# Tuning a minibinder against an ester cyclase

The surface this binder covers on the ester cyclase of Nocardia terpenica is made of short helices and the loops beside them. The helices offer mostly nonpolar side chains, while the loops expose backbone groups that can form hydrogen bonds. All structures and binding effects described here are computed, not measured.

Target sequence: MTEATQRPYFDLLPSFDALRRRDLGDAPWWDDDSVYDLGSRGVRRGRTEIRGYFDEMLCAFPDFDIEIRRVVTEGSSRAVQWEAVGTFTGGPFQGVSPTGTRVTFHGLDLIEFDGPVIRSCWEYSDPLSFARQVGLVPADNSAADAMLRGAFNVRTRLGGVLRRPGR

Starting minibinder, 83 residues: MKKSKGISYEEFSEFLDSLDEEFIERFRKFFESDEYDEEELRELMEELKEKMRSSGNKDLSEFAEGDEDLIMAVVYSYVYRRR

Predicted complex (target, then binder):
Amino acid sequence: MTEATQRPYFDLLPSFDALRRRDLGDAPWWDDDSVYDLGSRGVRRGRTEIRGYFDEMLCAFPDFDIEIRRVVTEGSSRAVQWEAVGTFTGGPFQGVSPTGTRVTFHGLDLIEFDGPVIRSCWEYSDPLSFARQVGLVPADNSAADAMLRGAFNVRTRLGGVLRRPGR
Amino acid sequence: MKKSKGISYEEFSEFLDSLDEEFIERFRKFFESDEYDEEELRELMEELKEKMRSSGNKDLSEFAEGDEDLIMAVVYSYVYRRR
């Protein structure tokens, strides 16, 4: 067993276990210099803003649960593949009213550690997937979505068939 | 301290129903275009966000300042569901 394998997984447990408990406690893994880049959801700087985002999420999904699927380690950097689930029954999330639907999240966090502290996190997740699951857009493989995919394929092919609606 | 209740698709759809058909058509043309013009999309988005802010609806105003990808996703769904 190598030190690298043990170190990366161990230093992730405090924050992910807190999320699984839905109780952030003192959140010692964040400080005032921590930065979370959440992509289209914006950037959160410092402990207070970062906590605010996760408090919003935990409020929106009272049964929130998360699982680490895989960790890739290089020095103090971690790439963390995770999967989360919750039922959208609590407060609003990203300005959207609760829909009562079960939502599955898939994401990847690129985390830079400074000792026990998360110095930075860049999180990729899919806002379109969220929108589809809560009914803001057509679900994957819906007629409208399939027609858009077909239109894209037609533009990359010579004279292919374009399905409705009216391109 | 007062929190917005958030917006639903139905509420946003009713708001979009209230806008000029010609404004909505600009989005439809953009979605159907083979080319992407970033400046034109930015202009459309800013015009939409200003209409949301001036609606008198607190939930729309807060949504306007949120995730632009979600806003665009809802407009896209609105355009394609209305045929």

At the outset, binder residues 5 to 7 run along the target's Gly95–Ser97 loop, and binder Phe63 rests on Gly95. The binder's fifth helix, which includes Asp69, Leu70, Val74, Tyr76 and Ser77, lies over the target's nonpolar surface from Pro127 onward. Every mutation is in the binder, and each variant is compared with the working design, the best one so far.

## 1. Glu62Ala

Predicted binding is much stronger. Glu62, in the fourth helix, has no steady partner, and alanine only grazes target Gly95. The gains appear nearby: binder Phe63 adds target Val96, and binder Asp67 meets target Gln94 through packing and a backbone hydrogen bond. Removing an unpaired charge may let the helix settle against this loop. Ala62 joins the working design.

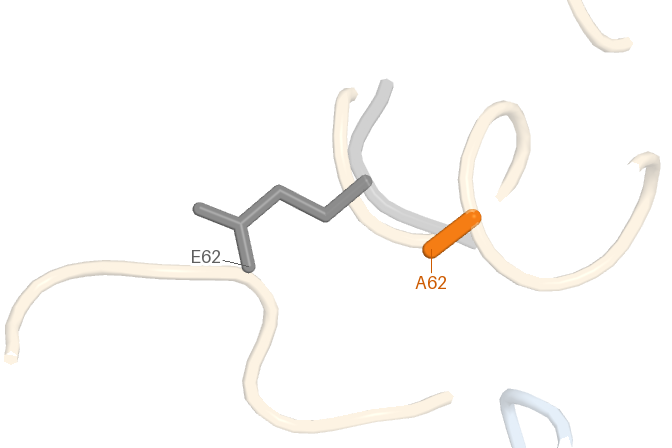
Glu62Ala, with the old side chain gray and the new one orange; target residues, blue in the close-ups, are too distant to be drawn here. Only one of the repeated predictions is pictured each time, with dashes for its possible hydrogen bonds; the text counts only contacts that most of the models share.

## 2. Asp59Lys and Ala62Glu

This pair ranks far worse, with no reliable binding pose. Asp59, also in the fourth helix, has no lasting target contact to lose. Restoring Glu62 undoes the previous gain and probably contributes, though the lysine may add a penalty of its own. Both are dropped.

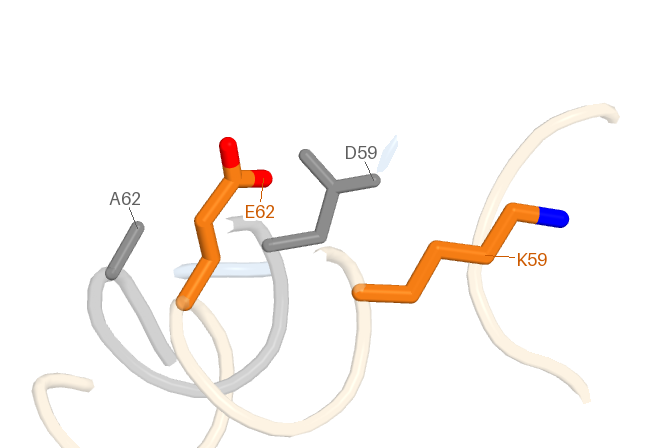
Asp59Lys and Ala62Glu, with no target residue near enough to draw.

## 3. Arg81Trp

The modelled interaction gets much weaker. Arg81, in the binder's tail, brushes target Gly135, Val137 and Pro138. Tryptophan instead lies against Asn141, and the binder shifts: its Leu70 gains target Leu136, while its Tyr36 loses target Val154. The rigid ring may be accommodated only at the expense of the overall fit. Arg81 stays.

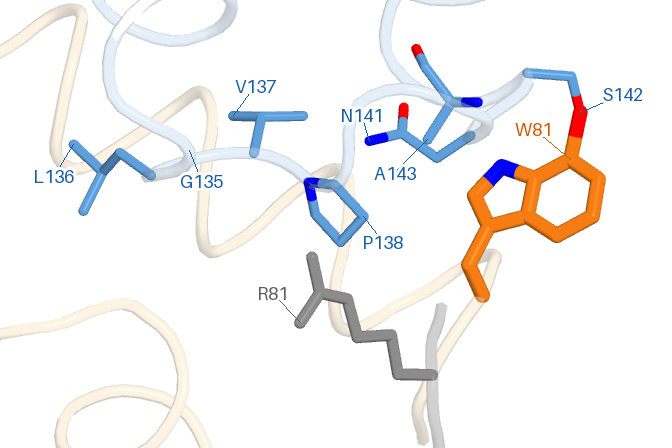
Arg81Trp beside target Gly135 through Ala143.

## 4. Leu70Phe

This mutation is predicted to destabilize the complex severely. Leu70 sits against target Pro127, Phe130 and Ala131, and with phenylalanine the binder cannot be placed with confidence. Both side chains are hydrophobic, so the likely problem is the ring's size and shape. Leucine is retained.

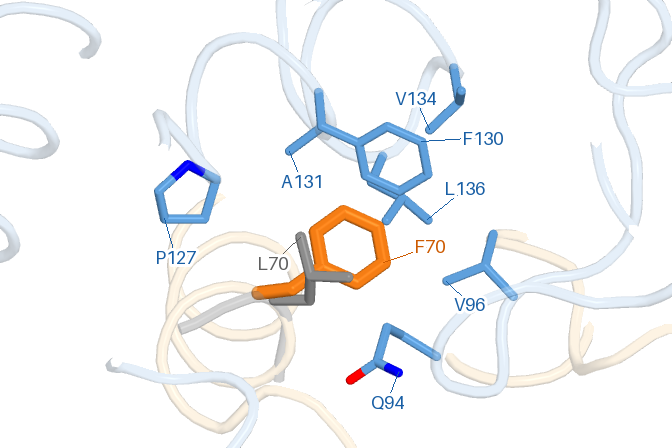
Leu70Phe overlaid on the working design's pose, near target Pro127, Phe130 and Ala131.

## 5. Asp69Met

Methionine is predicted to boost binding. In the working design, Asp69 touches target Ser40, Pro127 and Phe152 and forms a salt bridge with Arg155. Met69 keeps only Pro127, so the contacts alone do not explain the gain. Possibly the salt bridge fails to repay the cost of stripping water from a carboxylate beside nonpolar residues. Met69 is carried forward.

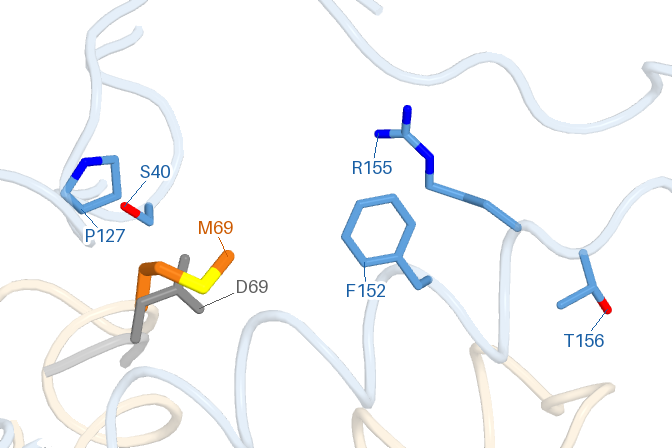
Asp69Met among target Ser40, Pro127, Phe152 and Arg155.

## 6. Phe63Ile

Predicted binding is far weaker. Phe63 covers target Gly95 and Val96, whereas isoleucine reaches only Gly95. The binder moves, and its Ile7 loses its hydrogen bonds to target Gly95 and Ser97. New bonds, from binder Tyr9 to target Gly135 and binder Asp59 to target Ser97, do not compensate. The ring seems to help hold the neighboring loop pairing in register, and Phe63 remains.

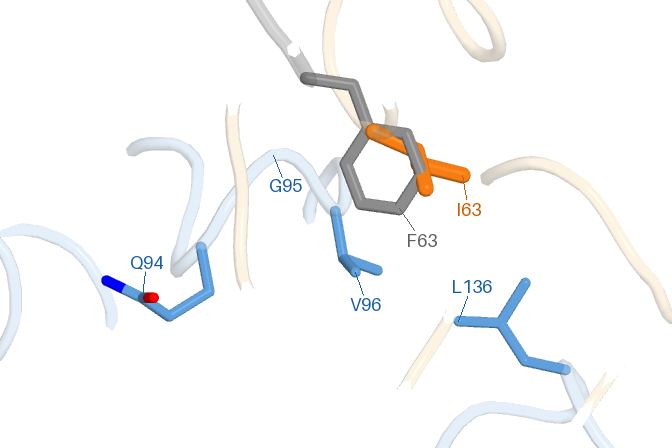
Phe63Ile next to target Gln94, Gly95, Val96 and Leu136.

## 7. Phe63Gln

The variant ranks much worse, and no dependable pose emerges. Glutamine replaces the flat, nonpolar face over target Gly95 and Val96 with a flexible amide. Glycine leaves its backbone open for a ring to lie on, an arrangement that neither glutamine nor isoleucine appears to reproduce. The mutation is discarded.

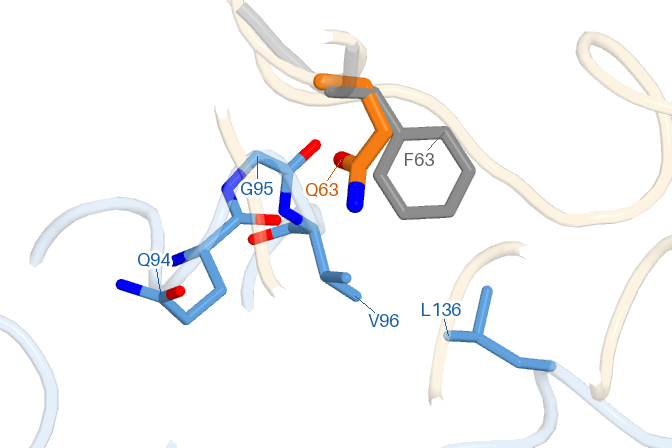
Phe63Gln superimposed on the working design's pose, by target Gly95 and Val96.

## 8. Phe63Tyr and Ala73Glu

Together these are predicted to diminish binding sharply, leaving the pose uncertain. Tyrosine adds a hydroxyl to the ring over target Gly95 and Val96. Glutamate puts bulk and charge where Ala73, in the fifth helix, lightly touches target Leu128, Ala131 and Val137. Either could be responsible, and neither is kept.

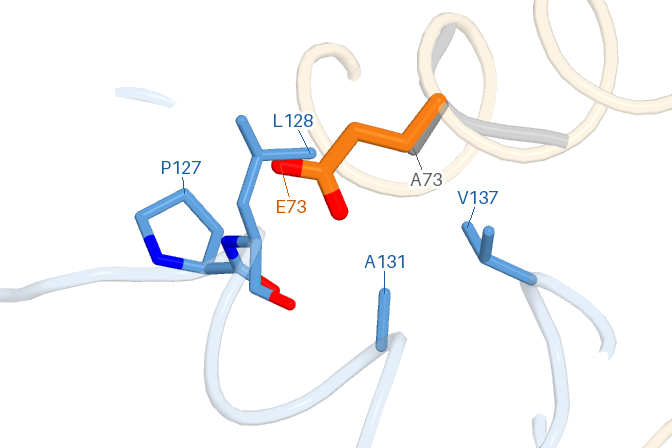
Ala73Glu laid onto the working design's pose, facing target Pro127, Leu128, Ala131 and Val137.

## 9. Gly6Lys and Gly66Met

The modelled interaction becomes far weaker, with no convincing placement of the binder. Gly6 takes part in a backbone hydrogen bond with target Ser97, and Gly66 skims target Ser40 and Gln94. Both lie in loops, where glycine permits tight approaches and unusual backbone angles. A long side chain at either could interfere, so the cause is unresolved. Both glycines stay.

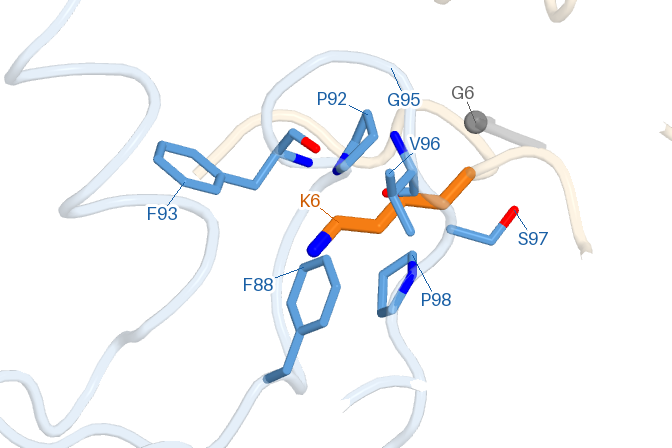
Gly6Lys overlaid on the working design's pose, alongside target Pro92 and Gly95 through Pro98.

## 10. Arg81Met

Predicted binding is essentially unchanged. Arg81 now makes only glancing contact with target Pro138 and Asp140, and methionine settles against Pro138. The positive charge therefore seems dispensable, and a flexible chain is tolerated where tryptophan is not. With nothing gained, the working design keeps arginine.

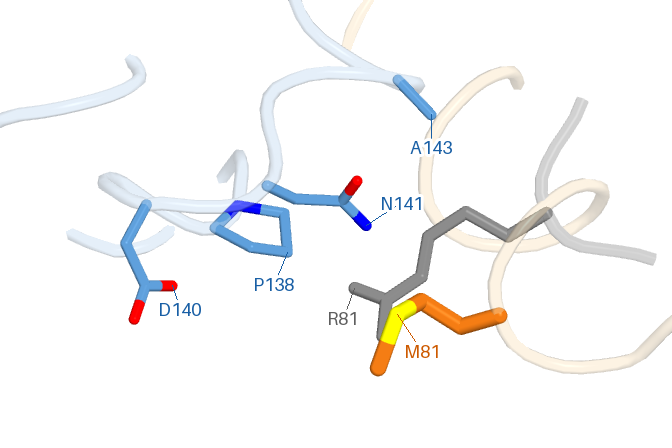
Arg81Met near target Pro138, Asp140, Asn141 and Ala143.

## 11. Ser4Met and Asp59Asn

The combination ranks worse. In the N-terminal loop, Met4 turns serine's faint contact with target Pro92 into firmer packing, while residue 59 has no steady partner as either aspartate or asparagine. These contacts do not account for the decline, and the two effects cannot be separated. Neither is adopted.

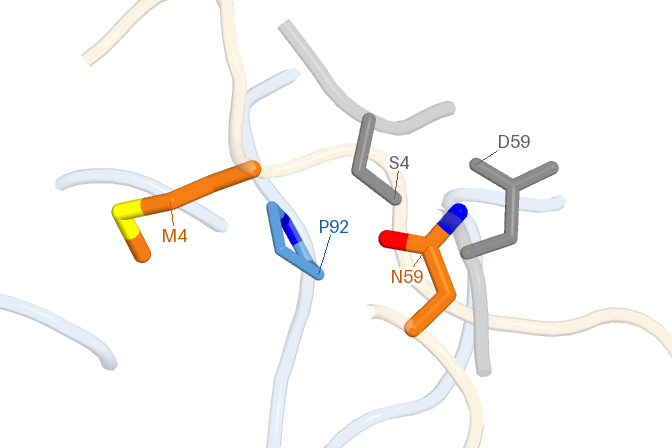
Ser4Met and Asp59Asn, with target Pro92.

## 12. Ile7Thr and Met69Trp

These mutations are predicted to destabilize the complex greatly, and no trustworthy pose results. Ile7 pairs its backbone with target Gly95 and Ser97; threonine retains those backbone groups but offers less nonpolar surface to support the loop. Tryptophan may be too bulky where Met69 meets target Pro127. The damage could come from either, and both are rejected.

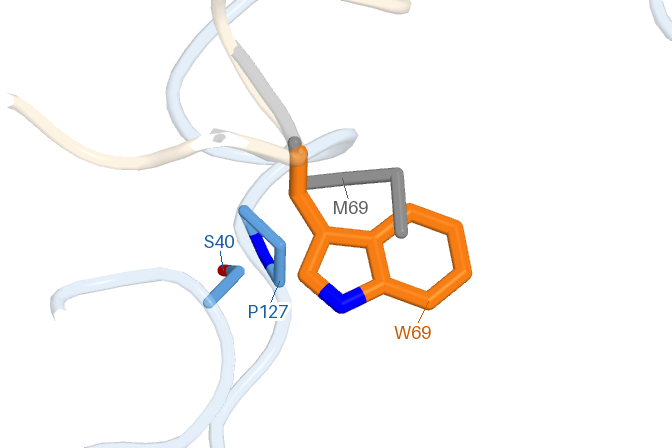
Met69Trp placed on the working design's pose, near target Ser40 and Pro127.

## 13. Leu70Lys

Predicted binding weakens drastically, and the binder has no well-defined pose. Leu70 is by now nestled among target Pro127, Phe130, Ala131 and Leu136, where lysine would probably bury a charge. Together with the phenylalanine result, this suggests a site selective for both shape and hydrophobicity. The working design is unchanged.

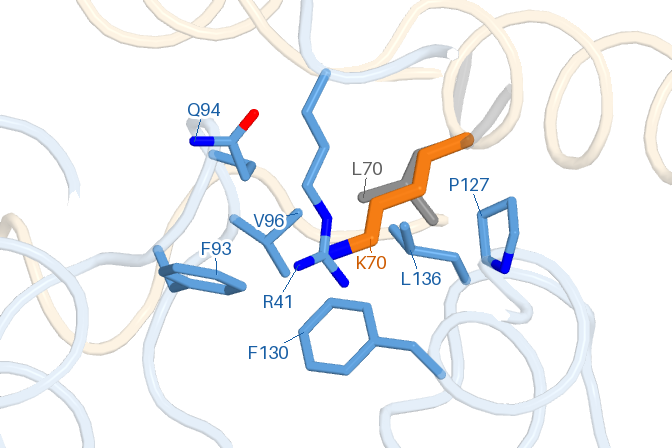
Leu70Lys superimposed on the working design's pose, among target Val96, Pro127, Phe130 and Leu136.

## 14. Ser8Thr

The modelled interaction gets stronger. Ser8 brushes target Ser97 and Leu136, while threonine brushes only Ser97. Binder Ile7 also loses one hydrogen bond to Ser97, although its backbone pairing persists. The contacts offer no clear explanation; threonine's branched side chain may favor the extended shape of this loop. Thr8 enters the working design.

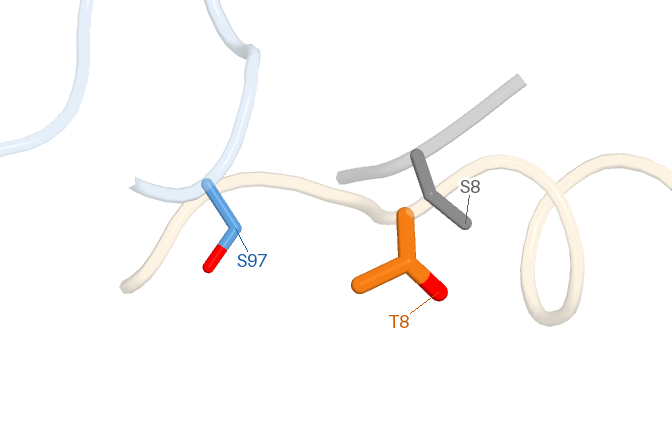
Ser8Thr beside target Ser97.

## 15. Tyr76Phe

This variant ranks about the same. Tyr76, in the fifth helix, leans on target Ala144 and Met147, and phenylalanine leans on Met147 and Leu148. Either ring finds nonpolar partners along this target helix, so the hydroxyl appears to matter little. Tyr76 is left in place.

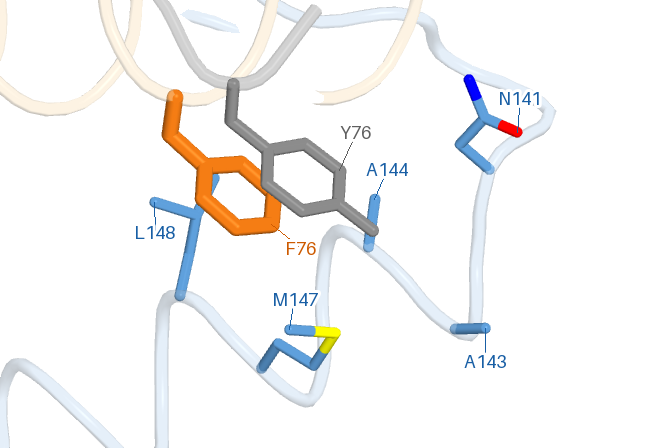
Tyr76Phe against target Ala144, Met147 and Leu148.

## 16. Leu70Ile and Ser77Arg

The pair is predicted to stabilize the complex. Ile70 keeps target Pro127, Phe130 and Ala131 but gives up Leu136. Ser77 lies against target Val137, whereas arginine hydrogen-bonds to the backbone of Gly135 and Leu136 and rests on Pro138, a natural role for a long hydrogen-bond donor.

Elsewhere, binder Asp67 trades target Gln94 for Pro127, binder Met69 gains target Leu128, and binder Tyr9 loses target Leu136. Neither mutation is tested alone, so they share the credit, and both are kept.

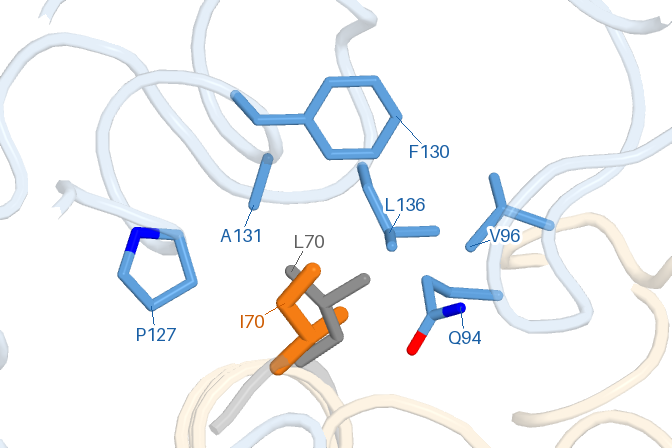
Leu70Ile near target Pro127, Phe130, Ala131 and Leu136.

## What this target wants from a binder

The best design carries Ser8Thr, Glu62Ala, Asp69Met, Leu70Ile and Ser77Arg. It ranks far better than the start, and its interface is predicted with confidence.

Final sequence: MKKSKGITYEEFSEFLDSLDEEFIERFRKFFESDEYDEEELRELMEELKEKMRSSGNKDLSAFAEGDEMIIMAVVYRYVYRRR

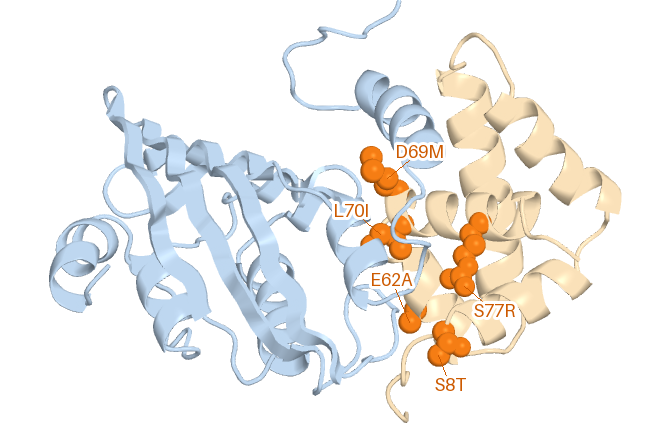
The final complex, with the target pale blue, the binder pale orange and the side chains that differ from the start as orange spheres.

At the target's Gly95–Ser97 loop, the predictions favor backbone pairing through binder residues 5 and 7, with threonine at 8. Next to it, they favor phenylalanine at binder position 63 over target Gly95 and Val96, and alanine rather than glutamate at 62.

Around target Pro127, Phe130 and Ala131, they favor aliphatic side chains: methionine at binder position 69 and leucine or isoleucine at 70. Arginine at 77, tested only alongside Ile70, reaches the backbone of target Gly135 and Leu136. Binder Asp67 and Glu68 hydrogen-bond to target Ser40, while binder Leu41, Met69 and Met72 cover target Phe152 and binder Val74 covers target Leu136. Binder position 76 accepts tyrosine or phenylalanine, and 81 accepts arginine or methionine.

The predictions argue against isoleucine or glutamine at 63, a ring or a charge at 70, and tryptophan at 81. Replacing the loop glycines or Ile7, charging position 73 and enlarging 69 are also suspect, though each fares badly only as part of a pair. Overall, they reward well-fitting nonpolar side chains and hydrogen bonds to the target's backbone more than added bulk.